Substitutions in a minibinder against a Rhizorhabdus dicambivorans STAS/SEC14 protein

A loop isoleucine, offering both a hydrophobic side chain and a backbone open to hydrogen bonds, marked this site on the STAS/SEC14 domain-containing protein from Rhizorhabdus dicambivorans. All structures here were predicted, and all changes in binding were computed from them rather than measured.

Target: MYEVDMTAALRHHMMEERSMSVTSGAYQLEFDPERQLLVVRMTGLWDSSTVRSYRTALVAQISSLKAGGRFPATIGALVDLREQAILPKDTAEAMQEVTENEWPTSNPAAVILSPSKIQKSQTGRMSVRLQNIAFFTEEQEALAWLKGYFAA

Starting minibinder, 91 residues: SKLERWLERLVADLEDSIDNPEEFESLYPAVLASQDAVVALLIRETREAGEAGESENAGEEIAELEALYRLYTGKFAAVYRKYLERKAERQ

Structure prediction before any mutation:
């Protein structure tokens, strides 16, 4: 069964039956050329296989931007974790490895969290090497921060 | 199941944090809230699939989700009681 795309699925992820199930950890990666942002939205229950899939997709997107001559100097990240379930410790450690190896430490990242204290702690640990990261509970605040970062 | 494995790993994370009150007191409410949100969403998705004729087993699947919810709520509560006992002994 197929569904017409919602925002999270606009990048032509063919709907498999149950692909919107929360037990299927998922992500959408989209480059926003107007804002110069890599937009990442994560959902569901993640495990190490989901992390590996995400890493492959992230690397491909970054490689595409590098081929266009725009990465890393002008690109920020908007990362929406509000629909992602909390990560067991082993999964959080795998995500830390991806973050540390694939995102340049000097590029800004704005992370949108649910108001969970543990999600904030996990995300902080996963991004400890990032020099320009900020956390928000509202997307508009994250976007404003990113805009201000590049305007300075 | 993937849900069951996720829940078991959260039980283990809670058990590993019993002697770290700052970590435990942060993790426990997040685990409960996350369990509630995930199970509620799965039940809603299962019901909608059954109503749309896309699942012939929706009632049984919901009963299984409710049983897992009760089982793991009990396991989380048991770890919390152990935490409270250890906290009382430290005082």
């Amino acid at each position: 069964m197929y569904e017409v795309d919602m925002t999270a699925a606009l990048r032509h992820h063919m709907m498999e039956e149950r692909s919107m199930s929360v037990t299927s950890g998922a992500y959408q990666l989209e480059f926003d050329p107007e804002r110069q942002l890599l937009v990442v939205r994560m959902t569901g229950l993640w495990d190490s296989s989901t992390v590996r899939s995400y890493r492959t997709a992230l690397v491909a997107q970054i490689s595409s931007l590098k081929a266009g001559g725009r990465f890393p100097a002008t690109i920020g990240a908007l990362v929406d974790l509000r629909e992602q379930a909390i990560l067991p410790k082993d999964t959080a450690e795998a995500m830390q490895e991806v973050t540390e190896n694939e995102w340049p430490t000097s590029n800004p990242a704005a992370v949108i969290l649910s108001p969970s204290k543990i999600q904030k702690s996990q995300t902080g640990r996963m991004s400890v090497r990032l020099q320009n990261i900020a956390f928000f509970t509202e997307e508009q605040e994250a976007l404003a921060w990113l805009k201000g970062y590049f305007a300075a | 199941s993937k849900l069951e494995r996720w829940l078991e790993r959260l039980v283990a994370d809670l058990e590993d944090s019993i002697d770290n009150p700052e970590e435990f007191e942060s993790l426990y409410p997040a685990v409960l809230a996350s369990q509630d949100a995930v199970v509620a969403l799965l039940i809603r998705e299962t019901r909608e699939a059954g109503e749309a004729g896309e699942s012939e087993n929706a009632g049984e699947e919901i009963a299984e989700l409710e049983a897992l919810y009760r089982l793991y709520t009990g396991k989380f509560a048991a770890v919390y009681r152990k935490y409270l006992e250890r906290k009382a002994e430290r005082q």

On the binder's first helix, Trp6 hydrogen-bonded to the backbone of that isoleucine, Ile86, and lay against target Leu45, Ala85 and Pro88. Binder Lys2, Arg9, Leu10 and Asp13 made further contacts, while the second helix met target Val22, Thr23, Leu45, Ile86 and Ile118. Each step started from the incumbent, the best design so far.

1. Ala77 to Gly with Lys82 to Arg ranked better. Both positions lay on the binder's third helix, without steady target contact before or after, so the contacts did not explain the gain. The pair was carried forward.

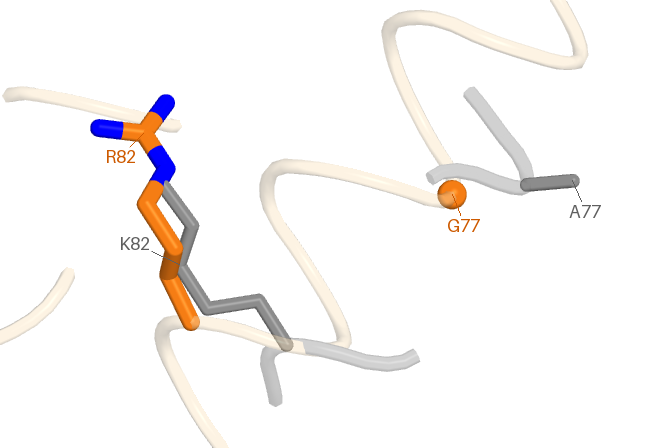
Ala77 to Gly and Lys82 to Arg, with old side chains gray and new ones orange; target residues, blue in close-ups, were too distant to draw. Throughout, dashed lines are the polar contacts of just the one model drawn; the text goes by what most predictions agree on, which may be fewer bonds.

2. Leu10 to Lys with Glu45 to Tyr came out far behind in the prediction. Leu10 had rested against target Ile86, while Glu45, on helix 2, only grazed target Met20, Ser21 and Val22. The variant could not be placed reliably. A charge at a hydrophobic contact was a plausible cost, but the substitutions were not separated here.

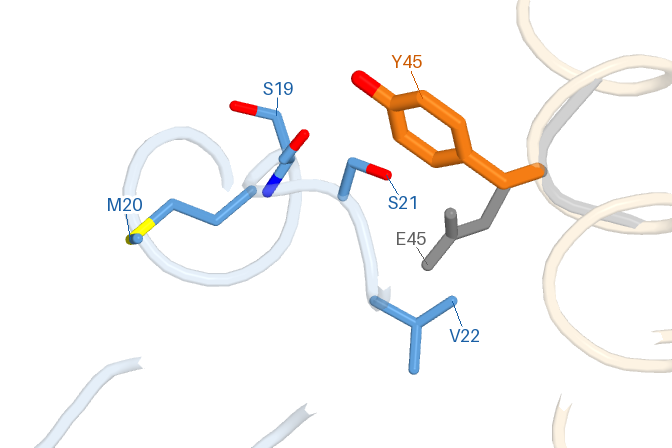
Glu45 to Tyr, overlaid on the incumbent's pose near target Met20, Ser21 and Val22.

3. Asp13 to Ala with Val38 to Met was predicted to destabilize the complex greatly. Asp13 had touched target Pro88 and Lys89 and hydrogen-bonded to the latter's backbone; Val38, on helix 2, had met target Val22. No dependable arrangement emerged. Alanine could not supply that side-chain bond, and methionine may have needed too much room.

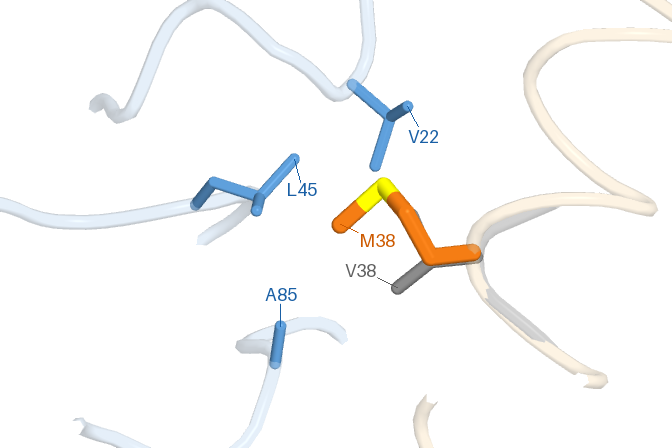
Val38 to Met, overlaid near target Val22, Leu45 and Ala85.

4. Ala30 to Arg ranked far worse. The alanine's methyl group, on helix 2, had sat against target Ile118. A long, charged side chain probably suited this close hydrophobic contact poorly, although the variant's placement was too uncertain to show it.

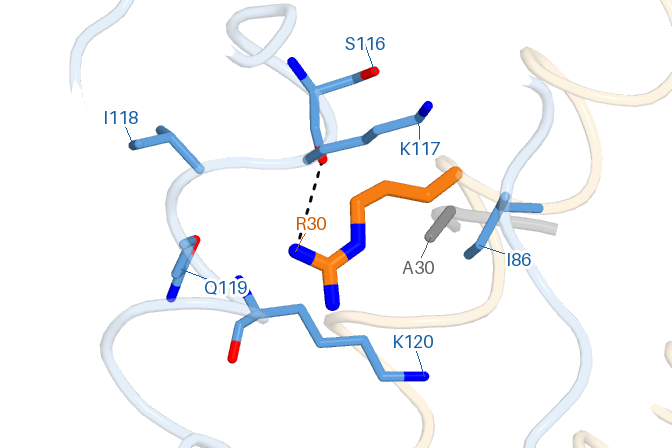
Ala30 to Arg beside target Ile86 and the stretch from Ser116 to Lys120.

5. Asp13 to Glu was expected to reduce affinity sharply. The charge stayed the same, yet the binder no longer had a trustworthy position. One extra methylene may have misplaced the carboxylate that had bonded to the backbone of target Lys89, suggesting that geometry mattered here.

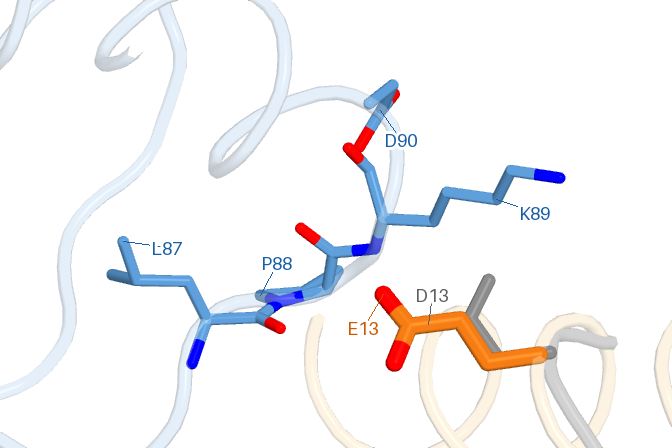
Asp13 to Glu, overlaid near target Pro88, Lys89 and Asp90.

6. Leu10 to Tyr fell far behind in the prediction. Leucine had made a nonpolar contact with target Ile86, and the tyrosine's contacts could not be established. Its larger, rigid ring and polar hydroxyl perhaps fitted badly against the loop.

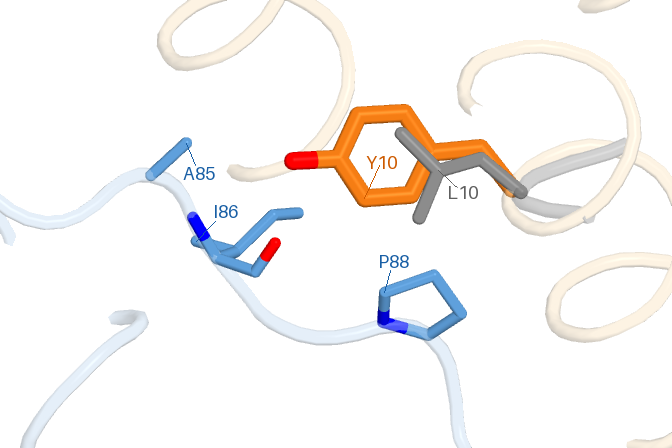
Leu10 to Tyr, overlaid near target Ala85, Ile86 and Pro88.

7. Glu45 to Lys ranked far worse. The glutamate had merely brushed target Met20, Ser21 and Val22, and the variant gave no reliable complex. Such light contacts did not explain so large a loss, though the result warned against blaming step 2 entirely on position 10.

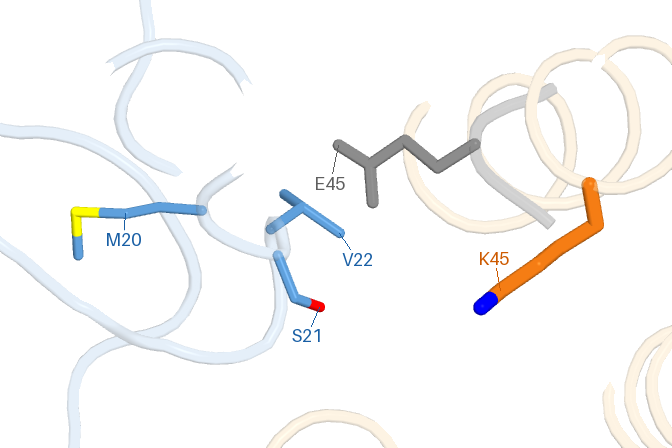
Glu45 to Lys, overlaid near target Met20, Ser21 and Val22.

8. Ala37 to Lys was predicted to stabilize the complex. Alanine, on helix 2, had made no steady target contact, whereas lysine formed a salt bridge with target Glu83 and a hydrogen bond to the backbone of target Arg82. The binder shifted, losing the contacts of its Leu41 and Leu42 with target Val22, and of Leu42 with target Thr23. The lysine's reach and positive charge apparently outweighed those losses, and this became the incumbent.

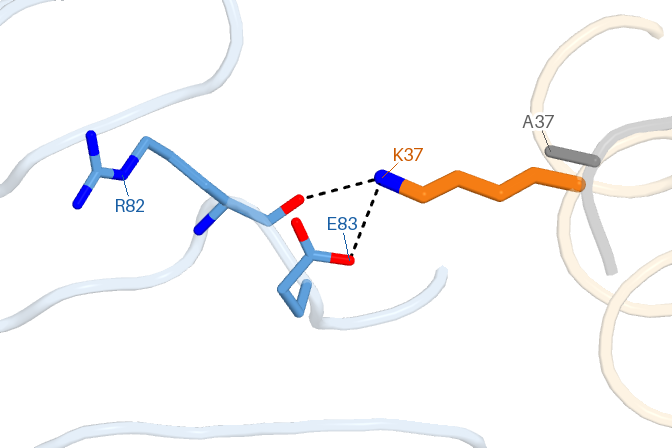
Ala37 to Lys with target Arg82 and Glu83.

9. Pro29 to Arg with Ala30 to Val came out far behind in the prediction. Of these helix 2 neighbors, only Ala30 had steadily touched the target, at Ile118. The new binding geometry was unresolved. Together with step 4, this suggested little room at position 30, although replacing the proline could also have contributed.

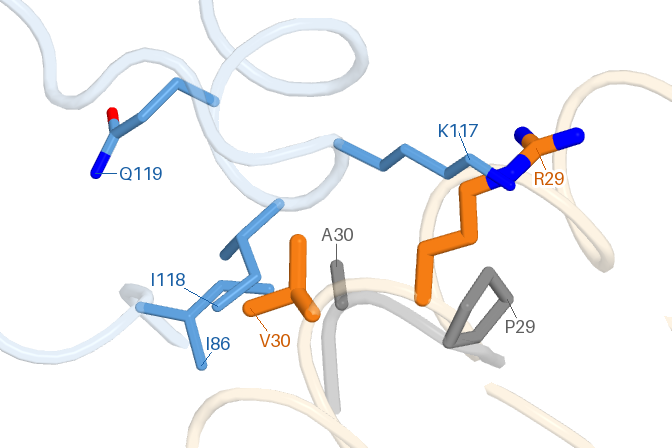
Pro29 to Arg and Ala30 to Val, overlaid near target Ile86, Lys117, Ile118 and Gln119.

10. Glu23 to Tyr with Glu54 to Asp ranked worse. Neither glutamate had held a target contact, and binder position 54, in a loop, still made none. On helix 2, Tyr23 and Ser26 now reached target Ile118, but in the shifted pose binder Arg9 lost its hydrogen bond to target Thr91. The added packing may not have repaid that disturbance.

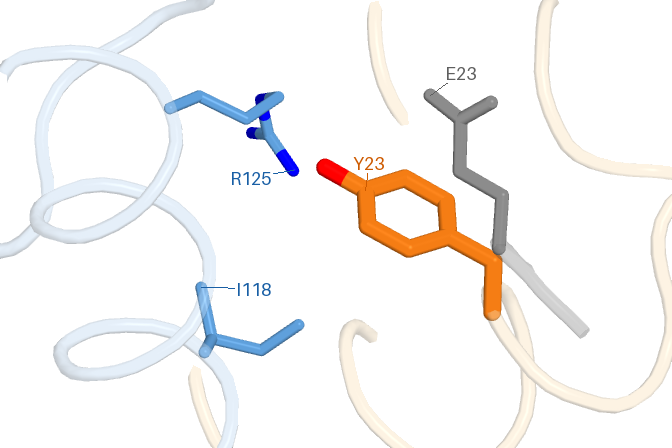
Glu23 to Tyr with target Ile118 and Arg125.

11. Val31 to Ala with Ala33 to Arg left predicted affinity about unchanged. On helix 2, position 31 skimmed target Ile86 either way, while Arg33 gained contact with target Ser116, including a backbone hydrogen bond. As the binder moved, its Lys2 bonded to the backbone of target Thr23, and its Val38 and Leu41 met target Val22. These additions brought no net advantage, so the incumbent stayed.

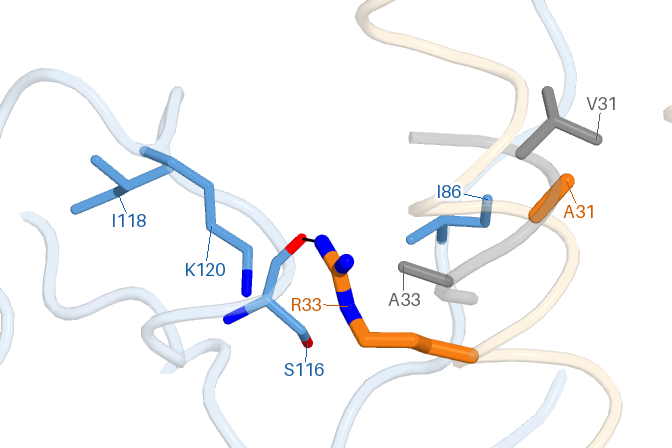
Val31 to Ala and Ala33 to Arg with target Ile86, Ser116, Ile118 and Lys120.

12. Lys37 to Asp was expected to reduce affinity greatly. The links to target Arg82 and Glu83 vanished, the pose changed, and binder Ser34 lost its hydrogen bond to the backbone of target Ile86. A short acid could not replace lysine as a hydrogen-bond donor and was probably repelled by Glu83, consistent with step 8.

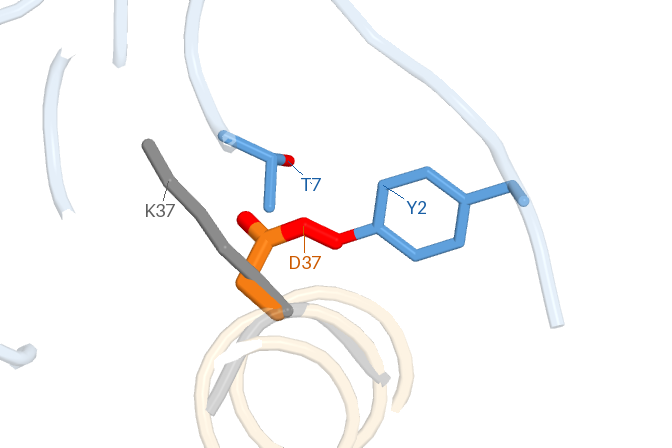
Lys37 to Asp, with the earlier binder overlaid on the new pose and target Tyr2 and Thr7 drawn.

13. Lys2 to Glu came out behind in the prediction. Near the start of helix 1, lysine had touched target Leu45 and hydrogen-bonded to its backbone. Glutamate kept the touch but lost the bond, and brought a negative charge near target Asp47, a likely source of repulsion. The accompanying shift also separated binder Ala30 from target Ile118.

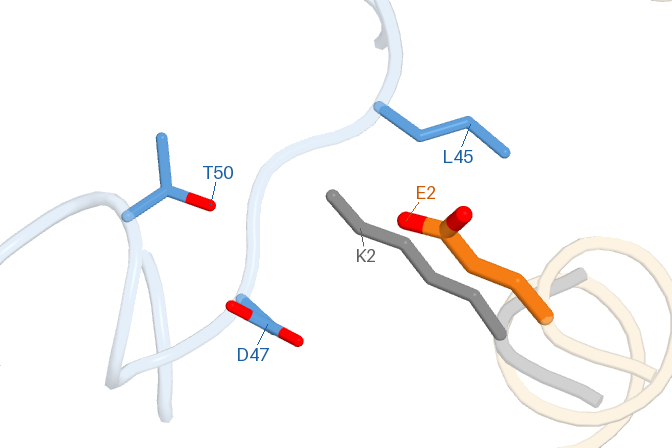
Lys2 to Glu with target Leu45, Asp47 and Thr50.

14. Trp6 to Tyr with Lys37 to Arg ranked worse. Tyrosine preserved the contacts with target Leu45, Ala85 and Pro88 and the backbone bond to Ile86, against which it also packed. Arginine retained the links to target Arg82 and Glu83. However, the binder moved and its Lys2 lost the bond to target Leu45. Altered side-chain shapes may have disturbed the fit, but neither substitution could be singled out.

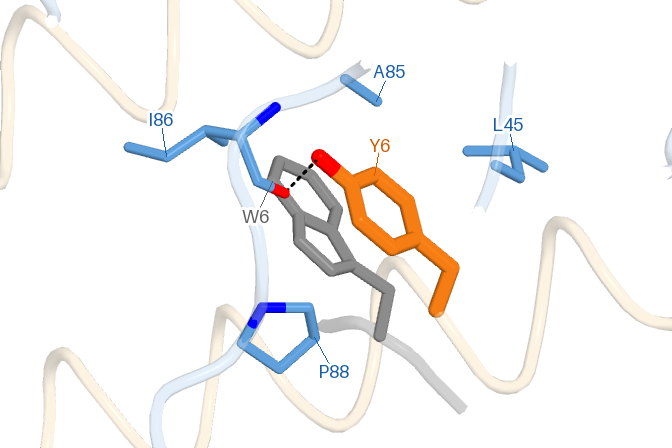
Trp6 to Tyr with target Leu45, Ala85, Ile86 and Pro88.

15. Arg9 to Glu with Lys37 to Phe was predicted to destabilize the complex severely. In a shifted pose, position 9 still touched target Pro88 but lost its salt bridge to Asp90 and hydrogen bond to Thr91. Phe37 leaned against target Glu83 without either of lysine's polar bonds. Removing positive partners from both target acids probably accounted for the loss, in unknown shares.

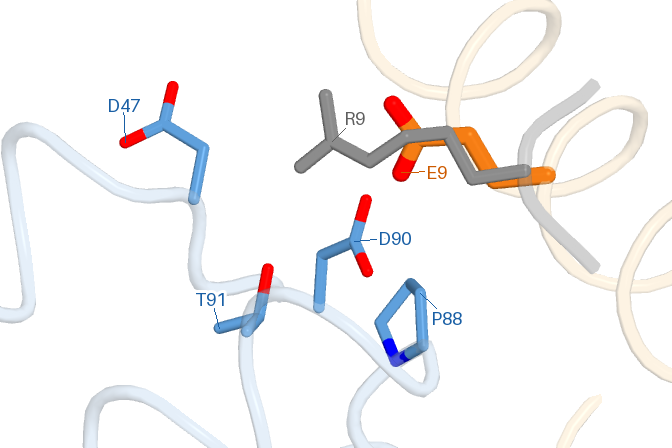
Arg9 to Glu with target Asp47, Pro88, Asp90 and Thr91.

16. Leu32 to Lys with Leu41 to Lys came out ahead in the prediction. Neither helix 2 position had steady target contact before or after, and the pose adjusted, parting binder Ala30 from target Ile118. The contacts offered no explanation; the lysines may have suited solvent better or complemented the site's acids from a distance. Both joined the incumbent.

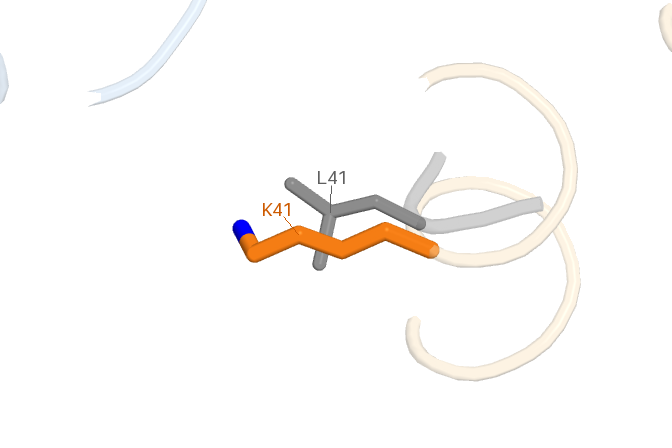
Leu41 to Lys, with no target residue near enough to draw.

17. Lys2 to Met with Asp13 to His ranked far worse. Methionine lay against target Leu45, Trp46 and Asp47 but lacked lysine's bond to the Leu45 backbone. Histidine kept aspartate's contact and backbone bond with target Lys89. The missing bond at position 2 or the lost charge at either position could have been responsible.

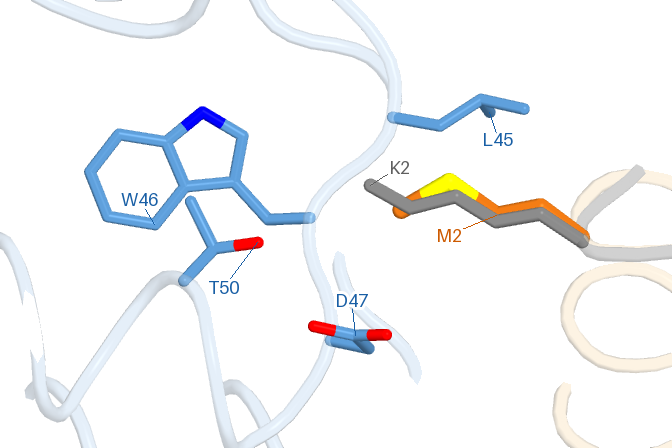
Lys2 to Met with target Leu45, Trp46, Asp47 and Thr50.

18. Leu10 to Gln was expected to reduce affinity markedly. Glutamine stayed against target Pro88 but exchanged packing with Ile86 for a hydrogen bond to its backbone. The binder shifted, and its Ser34 also stopped packing against Ile86. Meanwhile, binder Lys2 touched target Asp47 and bonded to Thr50, and binder Arg5 formed a salt bridge with Asp47. These mostly polar gains apparently could not replace the cover over the isoleucine.

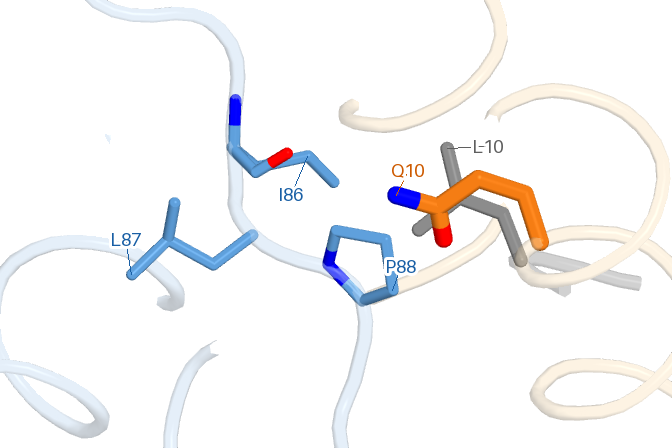
Leu10 to Gln with target Ile86, Leu87 and Pro88.

The best design was the incumbent from step 16, which ranked far better than the start and had a confidently predicted interface. It carried Leu32 to Lys, Ala37 to Lys, Leu41 to Lys, Ala77 to Gly and Lys82 to Arg.

Final sequence: SKLERWLERLVADLEDSIDNPEEFESLYPAVKASQDKVVAKLIRETREAGEAGESENAGEEIAELEALYRLYTGKFGAVYRRYLERKAERQ

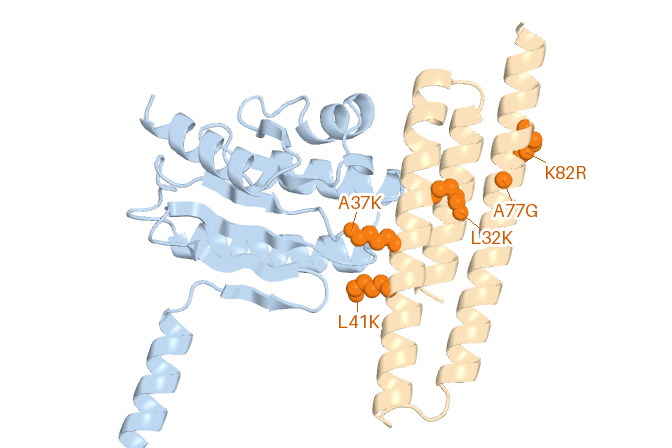
The final complex, with the target pale blue, the binder pale orange and side chains differing from the start as orange spheres.

Overall, the predictions favored a hydrophobic center over target Leu45, Ala85, Ile86 and Pro88. The binder supplied a large aromatic hydrogen-bond donor at Trp6 and an aliphatic side chain at Leu10, supported by Leu3 and Val38. Short polar side chains, Ser34 and Asp13, bonded to the target backbone at Ile86 and Lys89, respectively.

Around that center, they favored long, positive binder side chains: Lys37 for target Glu83 and the Arg82 backbone, Arg9 for target Asp90 and Thr91, and Lys2 for the target's Leu45 backbone near Asp47. Lys37 was the only gain traced to a single substitution.

The predictions disfavored acids at binder positions 2 and 37, tyrosine or glutamine at 10, a longer acid at 13, arginine at 30 and lysine at 45. Evidence against an acid at 9 or valine at 30 came only from paired substitutions. Extra contacts near target Ser116 and Ile118 brought no predicted benefit in the combinations tried.